Biochemist: A binder must pay for stripping water from a surface that mixes charged, polar and greasy groups. Here that surface belongs to a LysM peptidoglycan-binding domain-containing protein from Bacteroidia.

The target sequence is: MNSVVVKKGETLLQISKKYGCSIEDLKNWNNLKGNNIKINQRLVVSRSNSSKDTTTVQEKSTKGKLKYYTVKEGDTLWEIAQQFDGVTVEDIKRLNNLKNNKIQKGQRLKIQVIN

The starting 73-residue minibinder is: SNDGLFEEPFVLFMEADDFDQILKDVREEVPTPELIREFIRFLKRMARRNPKHKKKIDKIISAVEKLLKEVLQ

Predicted complex (target, then binder):
């Protein structure tokens, strides 16, 4: 388990890049409801202790239904996530093993909807 | 294309009540006026494509346009 103390001027975006995690991960690990962090706040940046294989990579405790979406011209992951209740961009990226937000028209994405 | 690069800050803006931290990050990590202009074009596309979010996206556009003016000075 690793944590850091938020320094003056740091944002969730900067911290996520520096420690190789996503903003969504930071929010989940620290129970944040938004992007508000404060100087000297201790922020968990690693979950290596929880990698005791309880997580089959899915990370979701719910076994929602699997749906498929075919990317349309001009789509972003954010727009696609908006179509499915409870689905985030990071959920889609993890389920589809995407390393960045680039997607192509015709690409088929797996979407896991929380019931 | 820079659309994938712009989506991450866009998501942060859409989730935020207060843009101050995000604008600071954009100013530090997007150092050229041209990249800021590209981000504004991306935001305008998102507003057109997503009319139920247009009001909030327009607020983001206004804040980033103000940032662009500050950078050009």

Structural biologist: The complexes are models, so both structures and binding outcomes are predicted rather than measured. Each trial modifies the best design so far, the reference, and is compared with it. Residues are the binder's unless I call them the target's.

Biochemist: Does Glu7Asp in helix 1, with Met46Gln in helix 3, improve binding?

Structural biologist: The starting design has no reliable placement on the target, so the old contacts are unknown. No, predicted binding is worse. The variant is also unplaced, leaving no structural explanation.

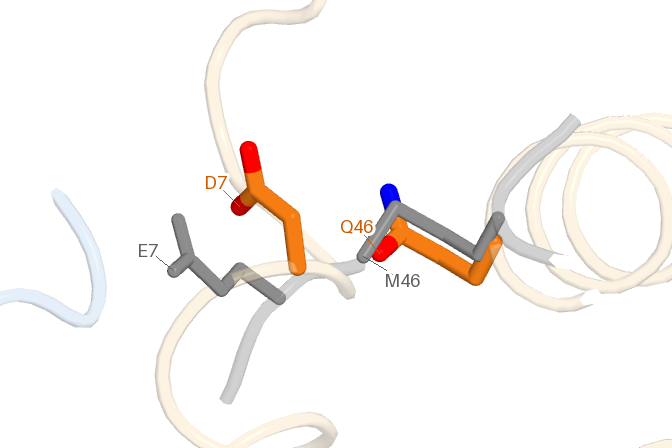
Glu7Asp and Met46Gln, with the old binder overlaid on the new pose, old side chains gray, new ones orange, and no target residue (otherwise blue) within range. Throughout, dashed lines are the polar contacts of just the one model drawn; the text goes by what most predictions agree on, which may be fewer bonds.

Biochemist: Say we combine Glu7Asp with Gln21Asn and Glu29Tyr in helix 2. Gain, loss, or no real change?

Structural biologist: A predicted loss. Neither design docks convincingly, so contacts cannot say why.

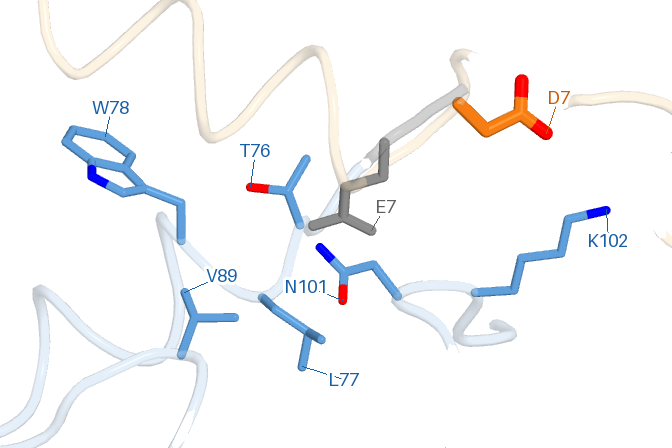
Glu7Asp near target Thr76, Leu77, Trp78 and Asn101.

Biochemist: What is the expected outcome of Asp3Ile in helix 1, with Glu7Asp and Glu29Tyr?

Structural biologist: Probably much improved binding, and this becomes the reference. Asp7 rests against target Thr76 and hydrogen-bonds to target Asn101 and the backbone of target Leu77 and Trp78. Ile3 grazes the target's Gly74 to Thr76 loop, and Tyr29 brushes target Leu13. A short carboxylate plausibly suits those backbone amides, but Asp7 was in both earlier variants, so credit goes to the combination.

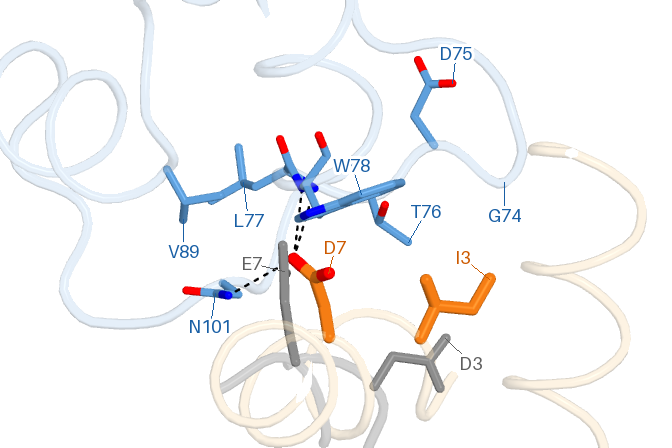
Glu7Asp and Asp3Ile near target Gly74 to Trp78 and Asn101.

Biochemist: Does Gln21Asn alone tend to improve or spoil binding?

Structural biologist: Gln21 lies against target Asn36. The substitution is predicted to spoil binding badly, and the defined pose disappears. The shorter amide may lack the reach this design needs.

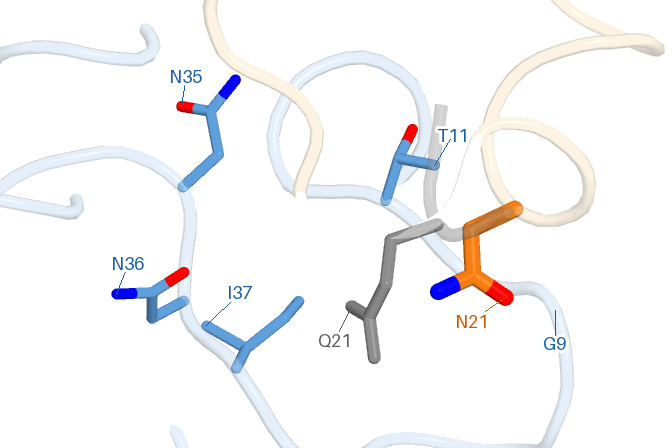
Gln21Asn near target Thr11, Asn35 and Asn36.

Biochemist: How would Ile3Ala, with His53Tyr in a loop, change the interaction?

Structural biologist: Ile3 only skims the target, whereas His53 contacts target Trp78 and hydrogen-bonds to target Gln82. The pair would greatly weaken predicted binding. No reliable pose remains; tyrosine may not reproduce histidine's bonding geometry, though either substitution could be responsible.

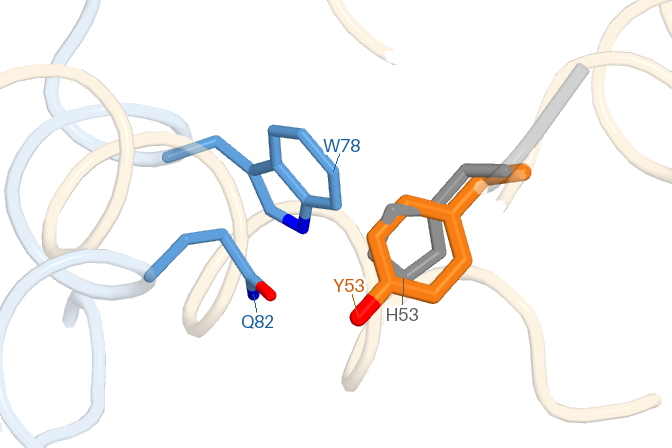
His53Tyr overlaid on the earlier pose, near target Trp78 and Gln82.

Biochemist: Does Ser1Pro at the N terminus, with Glu15Thr in helix 1, improve binding?

Structural biologist: Ser1 has no steady partner, and Glu15 grazes target Asn35. No, predicted binding is far worse, with no settled placement. Beta-branched threonine might destabilize the helix.

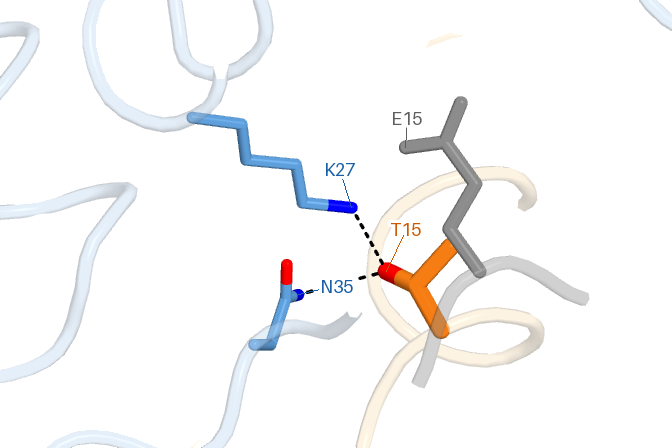
Glu15Thr near target Lys27 and Asn35.

Biochemist: Say we introduce Gln21Asp. Gain, loss, or no real change?

Structural biologist: This replaces the amide lying against target Asn36, and a large loss is predicted. Asp21 only brushes target Thr11, Asn35 and Asn36. Tyr29 gains a hydrogen bond to target Lys17, but Arg45 leaves target Gly74 and His53 loses its bond to target Gln82. Shortening this side chain may shift the whole interface.

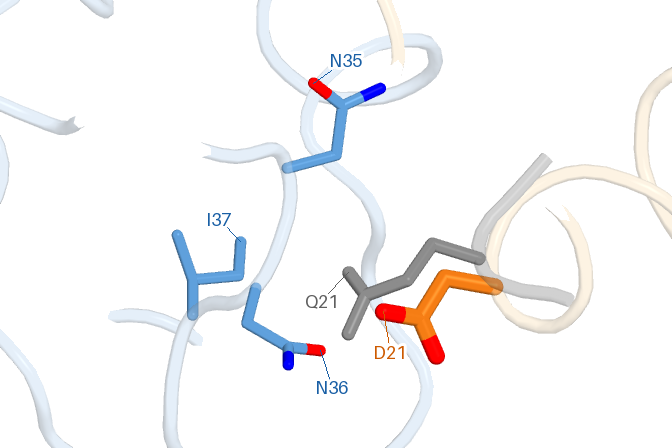
Gln21Asp near target Asn35, Asn36 and Ile37.

Biochemist: What should we expect from Asp18Gln in a loop, with Ile22Met in helix 2?

Structural biologist: Asp18 skims target Asn36, and Ile22 makes no lasting target contact. Expect greatly diminished binding. The pose becomes uncertain, which such sparse contacts do not explain.

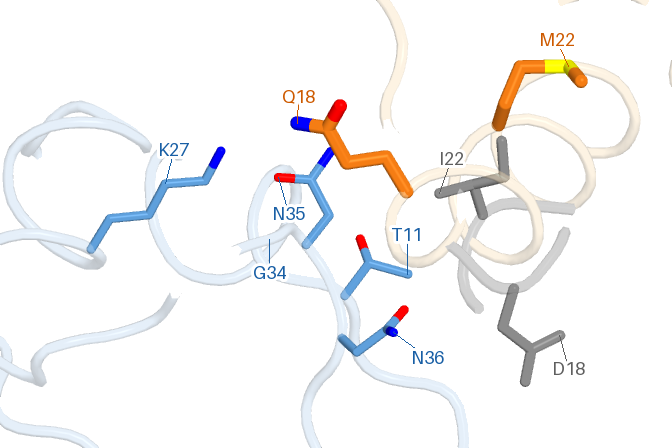
Asp18Gln and Ile22Met overlaid on the earlier pose, near target Thr11, Asn35 and Asn36.

Biochemist: Does Ile22Val tend to improve or spoil binding?

Structural biologist: Ile22 has no steady target partner, and the prediction suggests neither, so the reference stays. Val22 grazes target Asn35, and Gln21 moves from target Asn36 to target Thr11. Glu15 approaches the like-charged target Glu24, while Glu8 loses its salt bridge to target Lys93 and His53 its bond to target Gln82, apparently with little net effect.

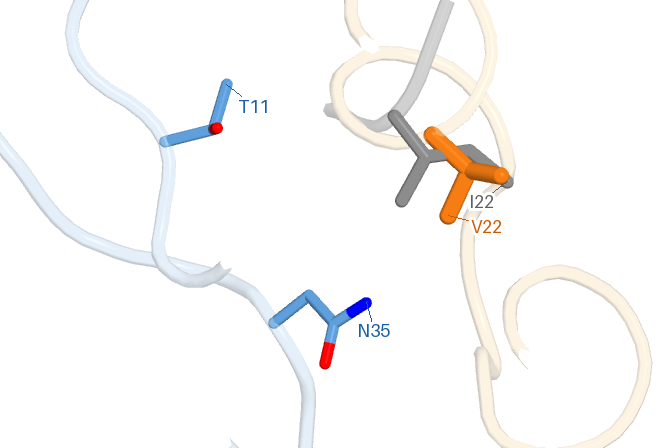
Ile22Val near target Thr11 and Asn35.

Biochemist: How would Leu5Val and Phe10Ser, both in helix 1, change the interaction?

Structural biologist: Leu5 brushes target Lys102, and Phe10 presses against target Trp78. They would sharply weaken modelled binding, leaving no dependable pose. Losing aromatic packing is a plausible cause, though it is not isolated.

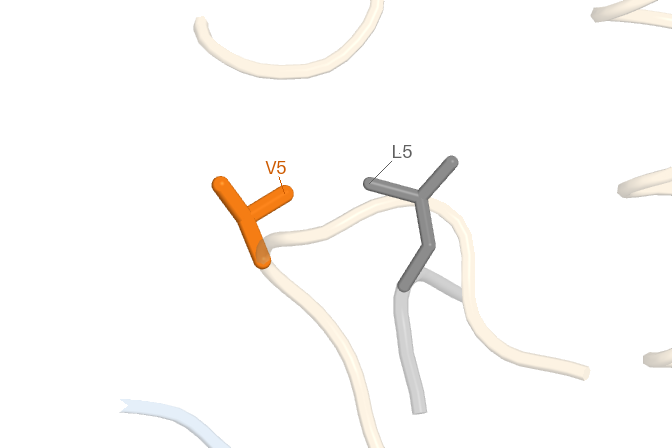
Leu5Val overlaid on the earlier pose, with no target residue within range.

Biochemist: Does Glu15Met with Met46Ile improve binding?

Structural biologist: Glu15 grazes target Asn35, while Met46 lies across target Thr76, Trp78 and Glu79. No, computed binding is far worse, and docking becomes uncertain. Branched isoleucine may fit poorly where flexible methionine sits, but position 15 could matter too.

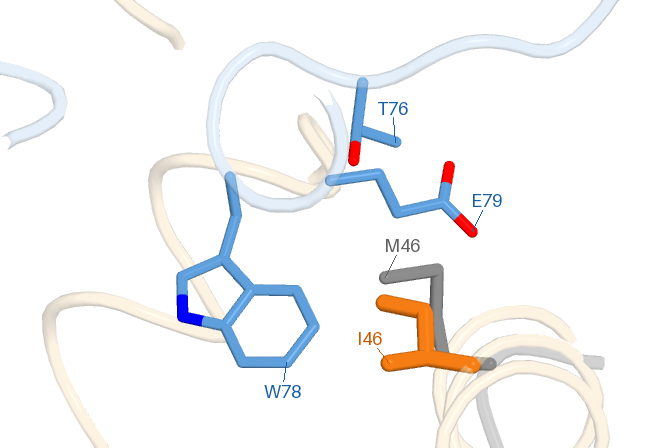
Met46Ile overlaid on the earlier pose, near target Thr76, Trp78 and Glu79.

Biochemist: Say we pair Pro9Leu in helix 1 with Gln21Asn. Gain, loss, or no real change?

Structural biologist: Pro9 has no steady target contact, and Gln21 meets target Asn36. A gain is predicted, and both substitutions enter the reference. Leu9 brushes target Leu13, and Asn21 skims target Thr11 and Asn36. Glu8 switches its salt bridge from target Lys93 to target Lys17, Val11 meets target Val89, and Tyr29 meets target Gln14. Arg45 and Arg49 release target Gly74 and Asp75, respectively.

Since Gln21Asn alone fared badly, Pro9Leu makes the difference here. Replacing proline restores a backbone NH, which may regularize helix 1 and reseat the binder.

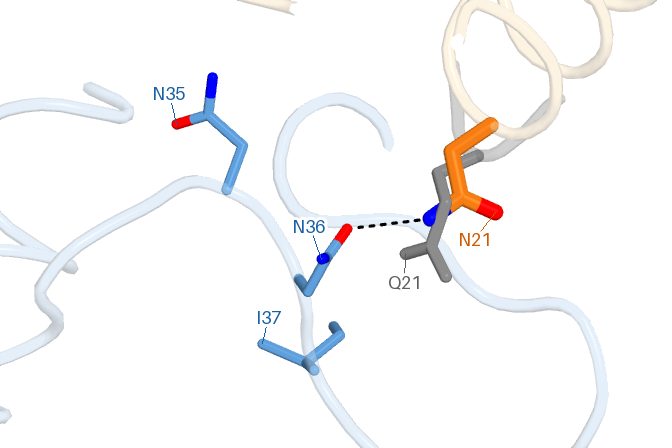
Gln21Asn near target Asn35, Asn36 and Ile37.

Biochemist: What is the expected outcome of Met46Gln alone?

Structural biologist: Met46 now contacts target Trp78 and Glu79. Expected binding is about unchanged, so methionine stays. Gln46 touches and hydrogen-bonds to target Glu79, while Asn50 loses its bond to that residue, perhaps an even exchange.

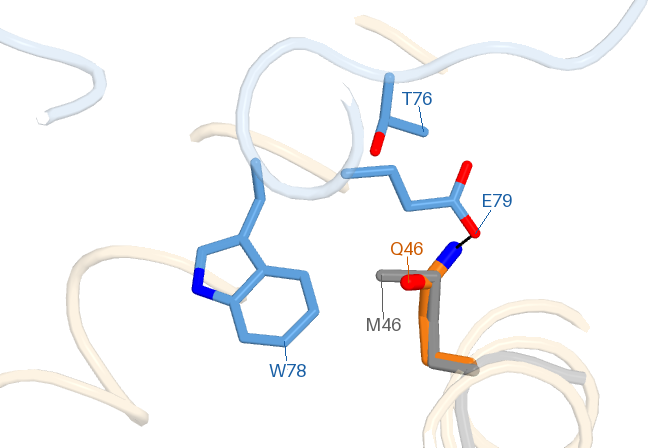
Met46Gln near target Thr76, Trp78 and Glu79.

Biochemist: Does Val71Met in helix 4 tend to improve or spoil binding?

Structural biologist: Val71 makes no lasting target contact. In the model it seems to do neither, and valine stays. Methionine also finds no partner, which probably explains the indifference.

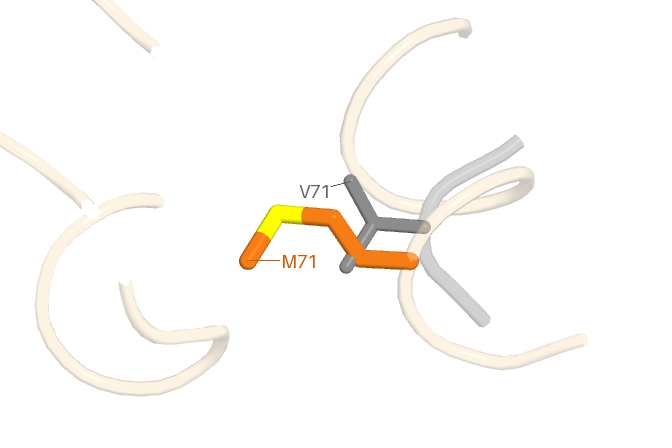
Val71Met, with no target residue within range.

Biochemist: How would Ile22Val change the interaction in the present reference?

Structural biologist: Ile22 still lacks a steady target partner. This time the substitution would strengthen predicted binding, and it is carried forward. Val22 has no partner either, and Glu8 loses a hydrogen bond to the backbone of target Asn101, so the contacts do not explain the gain.

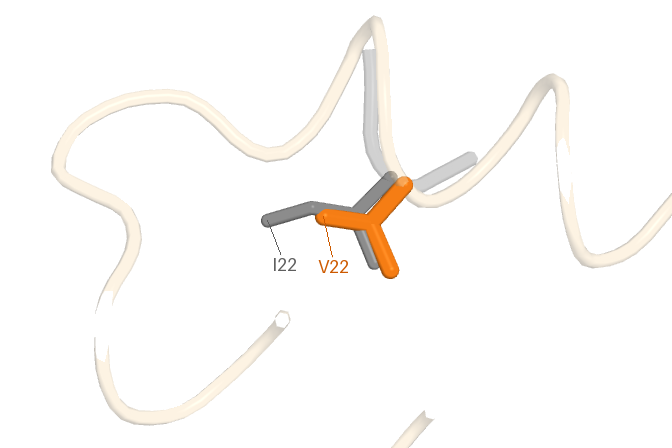
Ile22Val, with no target residue within range.

Biochemist: Does Phe10Arg, with Arg45Glu in helix 3, improve binding?

Structural biologist: Phe10 sits against target Trp78, while Arg45 now has no steady target contact. No, predicted binding is far worse, without a reliable pose. Arginine may be costly to bury beside the indole, although the charge reversal could contribute.

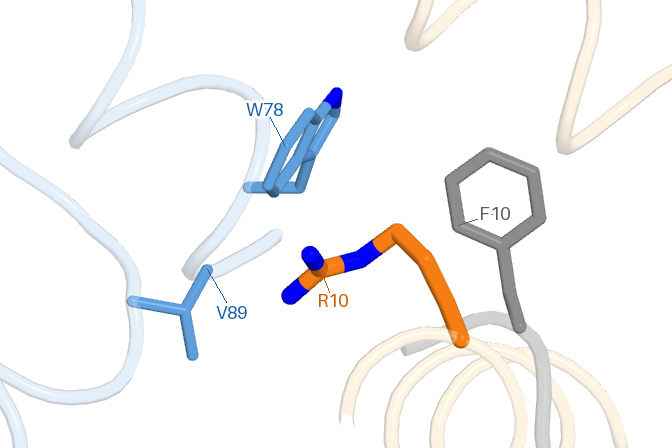
Phe10Arg near target Trp78 and Val89.

Biochemist: Say we combine Phe10Val with Phe42Tyr in helix 3. Gain, loss, or no real change?

Structural biologist: Phe10 contacts target Trp78, and Phe42 contacts target Thr76. A large loss is predicted. Both replacements keep those partners, so the cause is unclear; valine may cover less of the ring, or the added hydroxyl may be poorly accommodated.

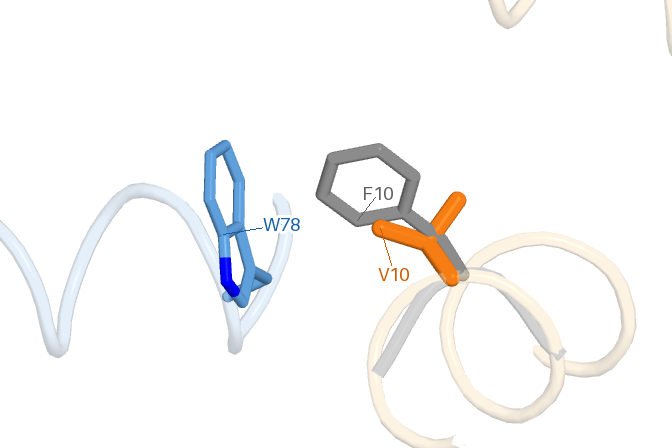
Phe10Val near target Trp78.

Biochemist: Which design is best overall?

Structural biologist: The one carrying Asp3Ile, Glu7Asp, Pro9Leu, Gln21Asn, Ile22Val and Glu29Tyr. It has a confidently modelled interface and far better predicted binding than the start.

Its sequence is: SNIGLFDELFVLFMEADDFDNVLKDVREYVPTPELIREFIRFLKRMARRNPKHKKKIDKIISAVEKLLKEVLQ

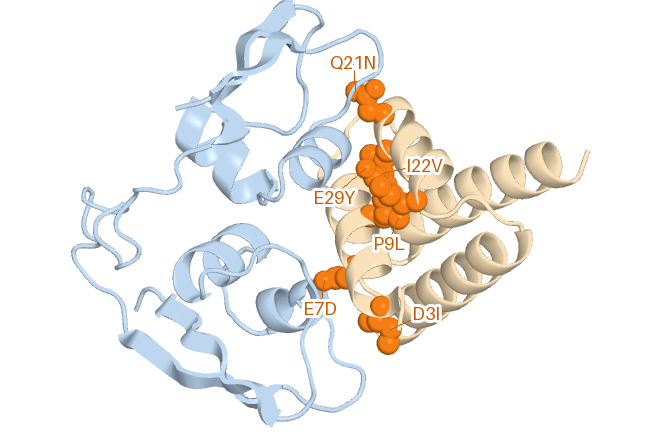
The final complex, with the target pale blue, the binder pale orange, and side chains that differ from the start as orange spheres.

Biochemist: What does this target want from a binder?

Structural biologist: The predictions favor surrounding target Trp78 with nonpolar Phe10, Val11, Met14 and Met46, although glutamine is tolerated at 46. Polar groups line the rim: Arg49 and Asn50 engage target Glu79, and His53 bonds to target Gln82. A short carboxylate at 7 meets target Asn101 and the backbone of target Leu77, while Phe42 covers target Thr76.

On the target's other patch, they favor acidic Glu8 opposite target Lys17, nonpolar Leu12 and aromatic Tyr29 against target Leu13, and hydrogen bonds from Glu15 and Asp25 to target Asn35 and Thr11, respectively. Several of these positions were never varied, so their roles rest on modelled contacts alone.

The predictions argue against shortening Gln21 while proline remains at 9. They also disfavor replacing Phe10, Glu15 or His53, or putting isoleucine at 46, though that evidence comes from paired substitutions. Finally, they favor revisiting a substitution once the reference changes, as positions 21 and 22 both show.